The target is an ABM domain-containing protein.

Target sequence: MKPYLEVITFKLKAGVSEQDFYAVHEAFRAFLDAQTGLLYRTLAKHPENETFIDIIYWQSKADIAKVEENFYADARCKALMDIVDSESVVMSQNEIIAQSCNS

Starting minibinder sequence: DEREELREARERLERFFRGALRFAEEAGNPDAYRILEEEAEELREILRENEETLSVERVEALRQAFFQLFWRVAGSR

Computed backbone of the complex, before any changes:
């Protein structure tokens, strides 16, 4: 199996506070934590332009497909979609070809 | 083994279409439902027209494009 890097960038809808996002995100995090194949996740925010970047390491590309199928049926995922600016969403799935870990 | 993986990928894609349509229906979003239904049928036609040259990679690329469309139309409420 080849591990994959999923990168998603997005902004919140106008009028959605970061406090509102963090509450919705806690539920979404629980959804993701229940998925098989998630190895590591980093959610970051650009300090100036209000863009969020979600970087997720998956055990395989098939795990991403399964998570996206499960996404349709979960109320926590719907709640996330309700506050994300859907037109801002950019997604990519990338083969990991090298990693470094500074210990 | 490649043929079995392709069969599974196509079956997954079909479940993917149905999941997205159910989501739009339950959300009461008929515009999203119509757009997603039309795209799913176009993708089914592409699969039929290209059956002898399909690969798992190509089927997955179509699935990824469909999920991006789903976000755009189902999340724009």
């Amino acid at each position: 199996m080849k591990p994959y890097l999923e990168v998603i960038t997005f902004k919140l809808k106008a009028g959605v506070s970061e406090q509102d996002f963090y509450a919705v995100h806690e539920a979404f995090r629980a959804f993701l934590d229940a998925q098989t194949g998630l190895l590591y996740r980093t959610l970051a925010k650009h300090p100036e332009n209000e863009t969020f970047i979600d970087i997720i390491y998956w055990q395989s590309k098939a795990d991403i497909a399964k998570v996206e199928e499960n996404f349709y049926a979960d109320a926590r995922c719907k709640a996330l979609m309700d506050i994300v600016d859907s037109e801002s969403v950019v997604m990519s799935q990338n083969e990991i070809i090298a990693q470094s870990c500074n210990s | 083994d490649e043929r079995e993986e392709l069969r599974e990928a196509r079956e997954r894609l079909e479940r993917f279409f149905r999941g997205a349509l159910r989501f739009a229906e339950e959300a009461g979003n008929p515009d999203a439902y119509r757009i997603l239904e039309e795209e799913a049928e176009e993708l089914r036609e592409i699969l039929r027209e290209n059956e002898e040259t399909l690969s798992v990679e190509r089927v997955e690329a179509l699935r990824q494009a469909f999920f991006q469309l789903f976000w755009r139309v189902a999340g724009s409420r």

All structures and shifts in binding described here are computed predictions, untested by experiment.

Round 1 introduces R15W, F16L and A27S into helix 1 of the binder, and predicted binding is far weaker. In the starting design, Arg15 forms a salt bridge with target Glu69, Phe16 rests on target Glu68, Glu69 and Tyr72, and Ala27 grazes target Lys78. The variant cannot be placed reliably on the target. Tryptophan cannot keep the salt bridge, but no single change can be blamed. The starting design remains the parent, the best design so far.

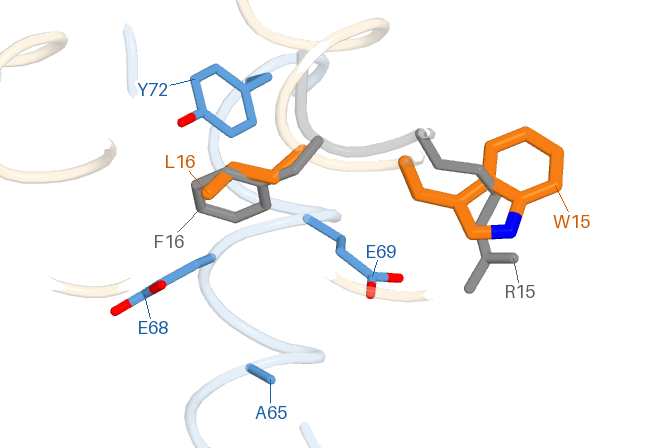
F16L and R15W are shown with target Ala65, Glu68, Glu69 and Tyr72, with old side chains in gray, new ones in orange and target residues in blue. Only one of the repeated predictions is pictured each time, with dashes for its possible hydrogen bonds; some don't hold up in repeat predictions, and the text doesn't count them.

Round 2 makes Q64L in helix 3, which is expected to hurt. Gln64 lies against target Gln93 and hydrogen bonds to it. Leucine still touches Gln93 and reaches target Met91, but its side chain cannot hydrogen bond. That loss appears to outweigh the added packing, including new contacts from binder Glu60 and Arg72 to target Lys61 and Glu87, respectively. The change is dropped.

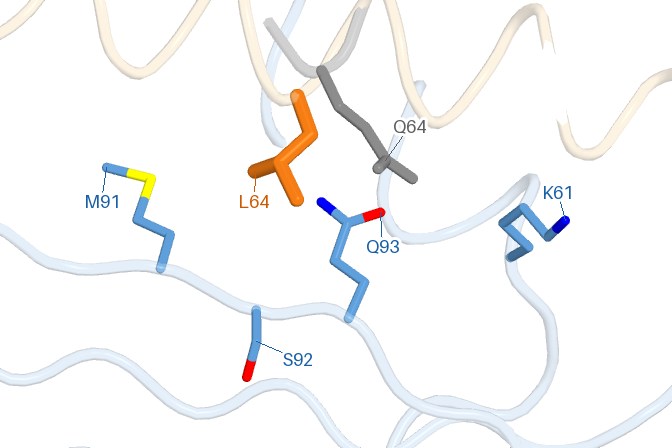
Q64L is shown with target Lys61, Met91, Ser92 and Gln93.

In round 3, F70R in helix 3 greatly weakens predicted binding. Phe70 sits against target Phe71, Tyr72 and Met81, whereas the arginine variant has no dependable bound model. A charged group is probably costly to bury in this largely nonpolar patch, and the parent stands.

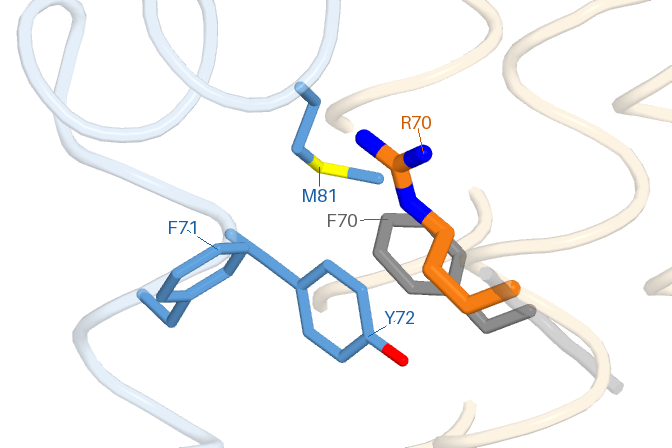
F70R is shown with target Phe71, Tyr72 and Met81.

Round 4 tests F23G in helix 1, and predicted binding is much weaker. Phe23 spans target Tyr72, Lys78 and Met81, while glycine keeps only a marginal contact with Tyr72. Removing the ring likely leaves this surface uncovered, and glycine may also destabilize the helix. Phe23 is retained.

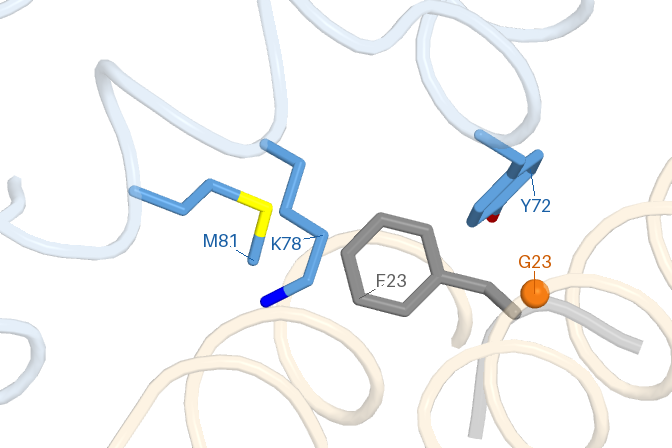
F23G is shown with target Tyr72, Lys78 and Met81.

R63D, the helix 3 change of round 5, is expected to hurt severely. Arg63 leans on target Ala65 and forms a salt bridge with target Glu68. Aspartate loses both and brings a negative charge close to Glu68, presumably turning attraction into repulsion. New contacts from binder Arg12 to target Ala65 and Lys66, and from binder Glu60 to target Lys61, do not compensate. The parent is unchanged.

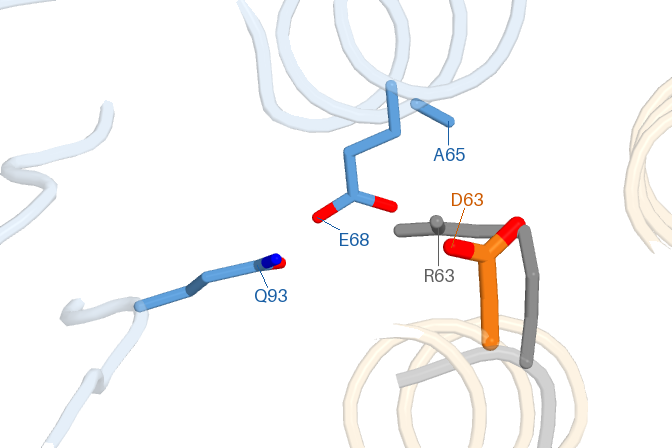
R63D is shown with target Ala65, Glu68 and Gln93.

Round 6 places A27D in helix 1, and predicted binding is stronger. Ala27 hardly reaches target Lys78, but aspartate settles against it and forms a salt bridge. The gain probably comes from pairing with this charge at the edge of the patch covered by binder Phe23. The A27D variant becomes the parent.

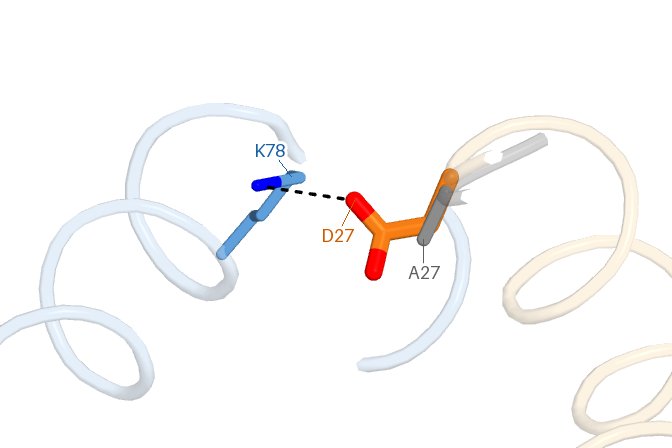
A27D is shown with target Lys78.

Round 7 repeats Q64L on the new parent, with weaker predicted binding. Leucine again exchanges the hydrogen bond to target Gln93 for contact with target Met91. Binder Arg15 and Gln68 add packing against target Glu69 and Met91, respectively, yet the repeated result suggests that a polar group at position 64 is worth more. Gln64 stays.

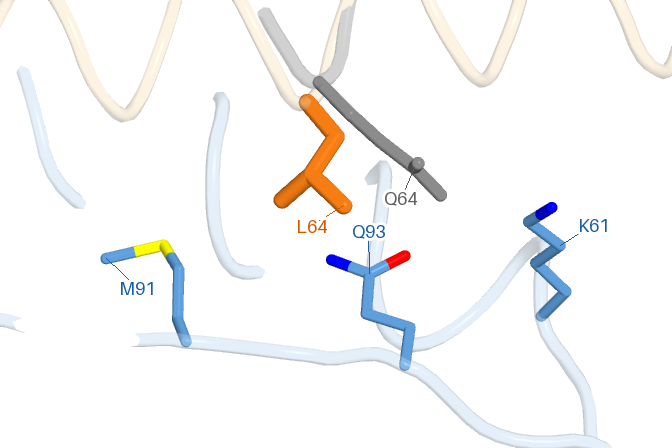
Q64L is shown with target Lys61, Met91 and Gln93.

In round 8, E60N in helix 3 is expected to hurt. Glu60 lies against target Lys61 in this parent, and the shorter, neutral asparagine only brushes it. Reduced packing and the loss of a negative charge near the lysine are plausible causes. Binder Arg12 and Arg15 gain packing with target Ala65 and Glu69, and binder Gln68 hydrogen bonds to the backbone of target Val89, without making up the difference. The change is discarded.

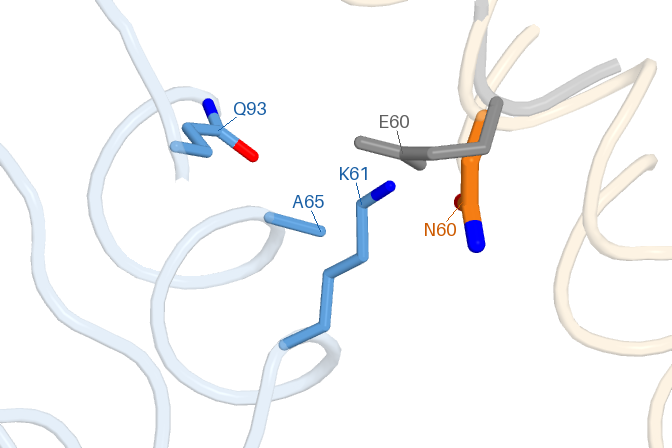
E60N is shown with target Lys61, Ala65 and Gln93.

Round 9 tries F16L alone, and predicted binding weakens. Leucine meets the same target residues as phenylalanine, namely Glu68, Glu69 and Tyr72, so the contacts do not explain the result. A flat ring may fit this surface better than a branched side chain. The parent is kept.

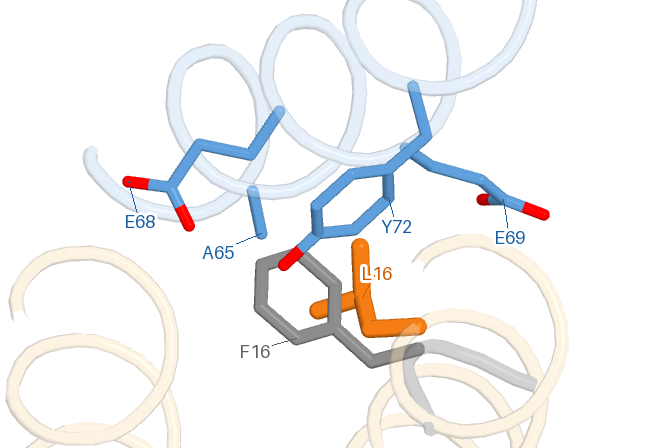
F16L is shown with target Ala65, Glu68, Glu69 and Tyr72.

With F70M in round 10, predicted binding is far weaker. Methionine keeps contact with target Tyr72 but loses target Phe71 and Met81, and the hydrogen bond between binder Gln64 and target Gln93 also disappears. Taken with F70R, this suggests that the site needs the shape of the phenyl ring as well as its nonpolar character. Phe70 stays.

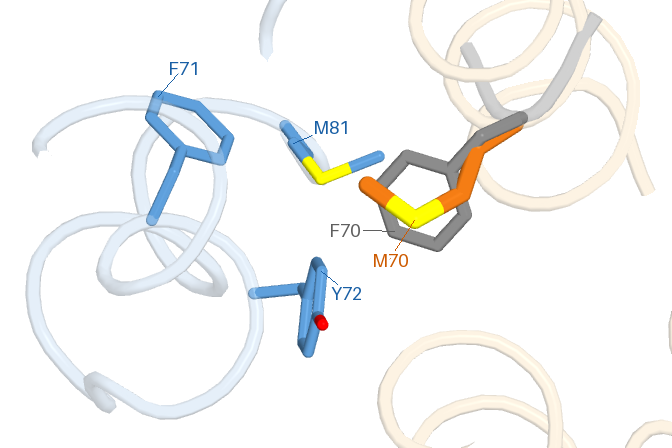
F70M is shown with target Phe71, Tyr72 and Met81.

Round 11 combines R63I, F66Y and G75V in helix 3, which together are expected to hurt greatly. In the parent, Phe66 only skims target Tyr72, and Gly75 lightly touches target Lys13, Met81 and Ser86. Isoleucine cannot replace the salt bridge from Arg63 to target Glu68, and valine may crowd the end of the helix. No trustworthy complex emerges, so the causes remain uncertain. All three changes are dropped.

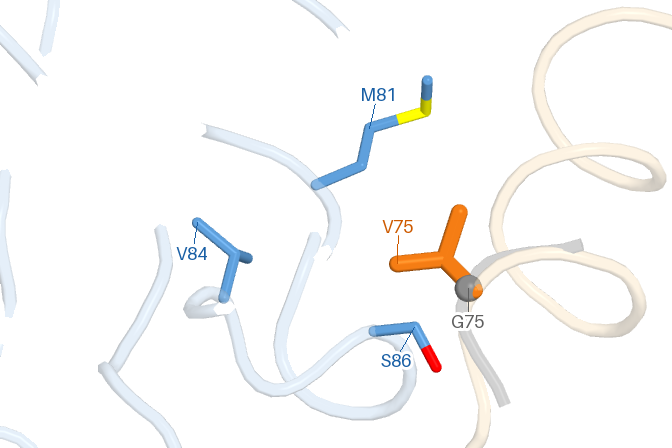
G75V is shown with target Met81, Val84 and Ser86.

Round 12 brings together F16H and E25A in helix 1 and E37K in helix 2, and predicted binding strengthens. His16 preserves the ring's packing against target Glu68, Glu69 and Tyr72, while adding hydrogen bonds to Tyr72 and the backbone of target Ala65. Binder Arg15 also gains packing with target Glu69. Positions 25 and 37 make no lasting target contact before or after. Histidine, both flat and polar, offers a plausible explanation, but its share cannot be separated from those of the other changes. All three join A27D in the new parent.

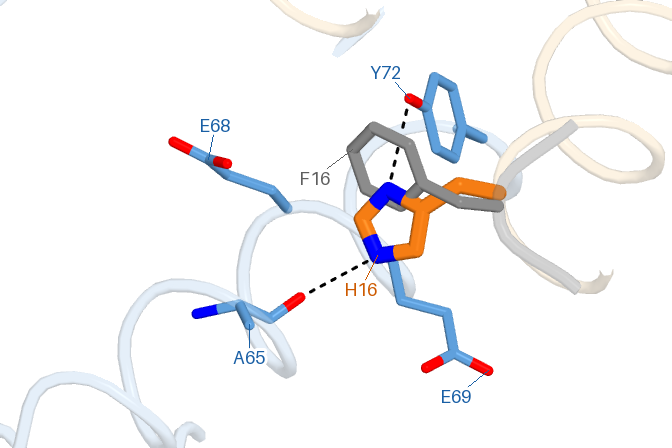
F16H is shown with target Ala65, Glu68, Glu69 and Tyr72.

In round 13, P30A in helix 2 leaves predicted binding about the same. Neither proline nor alanine engages the target consistently, which fits the neutral result. The change is not adopted.

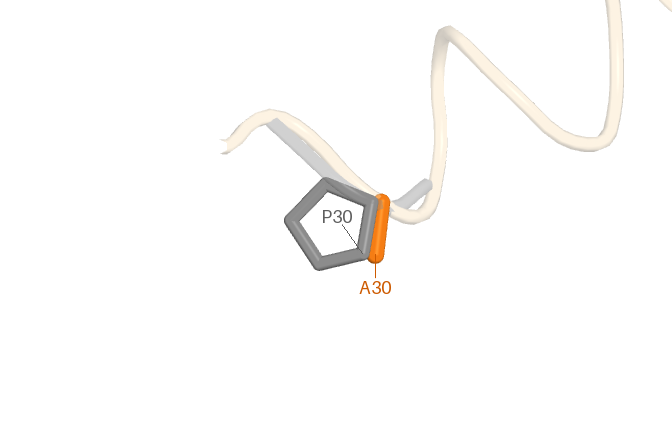
P30A is shown, with no target residue close enough to draw.

Round 14 makes R18E in helix 1, with little effect on predicted binding. Position 18 has no persistent target contact with either side chain, which probably explains why a charge reversal is tolerated here, unlike at binder position 63. The parent stands.

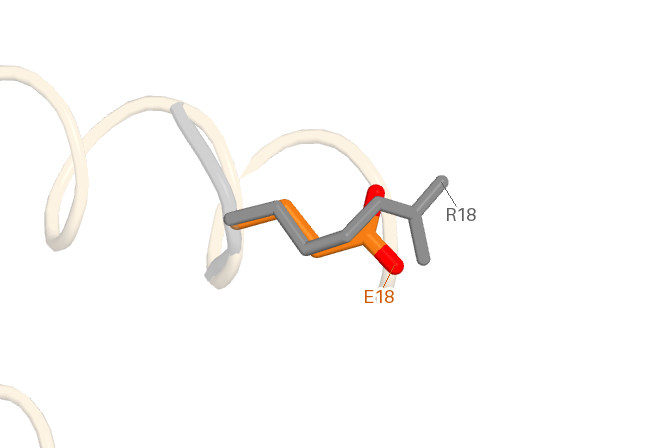
R18E is shown, with no target residue near enough to include.

Round 15 applies R12T in helix 1, L43I in helix 2 and S76R in the terminal loop, and predicted binding is essentially unchanged. Position 12 still only grazes target Ala65 and Glu69, and position 43 remains without a steady target partner. Position 76 hydrogen bonds to target Ser86 through its backbone, an interaction that survives the swap. Binder His16 gains packing with target Ala65 but loses its hydrogen bond to target Tyr72, while binder Glu60 gains a salt bridge with target Lys61. These shifts may offset one another, and none of the changes is carried forward.

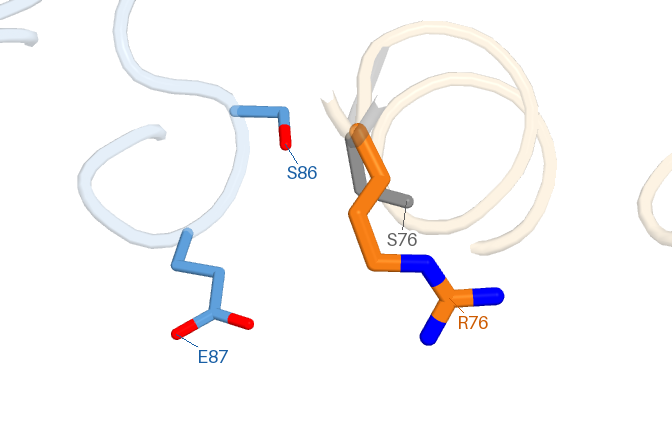
S76R is shown with target Ser86 and Glu87.

Round 16 introduces R63K, F70Y and R72Y in helix 3, giving much weaker predicted binding. In the parent, Arg63 pairs with target Glu68, Phe70 covers target Phe71, Tyr72 and Met81, and binder Arg72 scarcely reaches target Ser86. The variant's bound position is too uncertain to assign contacts. An added hydroxyl at position 70 may suit the nonpolar patch poorly, although this round does not isolate it. The parent is retained.

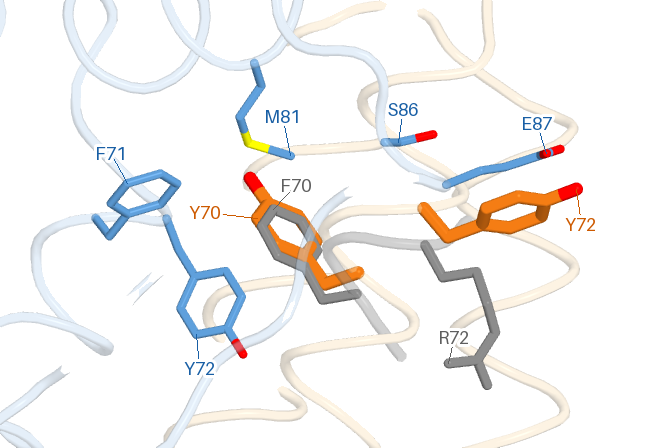
F70Y and R72Y are shown with target Phe71, Tyr72, Met81, Ser86 and Glu87.

The best design is the parent from round 12, which carries F16H, E25A, A27D and E37K. Its predicted binding is far stronger than that of the starting design, and its interface is modelled with confidence.

Final sequence: DEREELREARERLERHFRGALRFAAEDGNPDAYRILKEEAEELREILRENEETLSVERVEALRQAFFQLFWRVAGSR

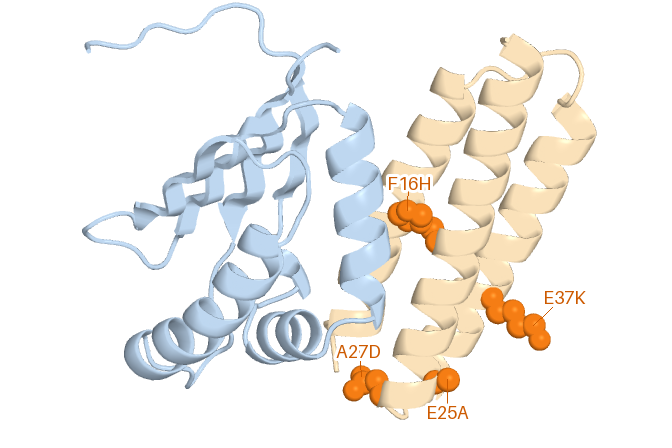
The whole final complex is shown with the target in pale blue, the binder in pale orange and the side chains that differ from the start as orange spheres.

The predictions favor a binder whose helices 1 and 3 cover the target's Phe71, Tyr72 and Met81 patch with aromatic rings. Single changes support phenylalanine at binder positions 23 and 70. Binder Ala20, Phe67 and Trp71 also belong to this modelled core, with Trp71 extending to target Val84, Ser86, Val89 and Met91, although none of the three is varied. Binder position 16 appears to prefer a flat ring, and histidine there adds hydrogen bonds.

Around the core, the predictions favor complementary polar groups: Asp27 for target Lys78, Arg63 for target Glu68, Glu60 near target Lys61 and, on less direct evidence, Arg15 for target Glu69. Binder position 64 suits a hydrogen-bonding side chain, and in the final model Gln64 bonds to target Lys61 while resting on target Gln93. The backbones of binder Gly75 and Ser76 hold target Ser86. Removing or replacing the rings at binder positions 23 and 70, putting leucine at 16 or 64, substituting asparagine at 60, or placing an acid at 63 is expected to hurt, whereas the changes tried away from the interface at 18 and 30 make little predicted difference.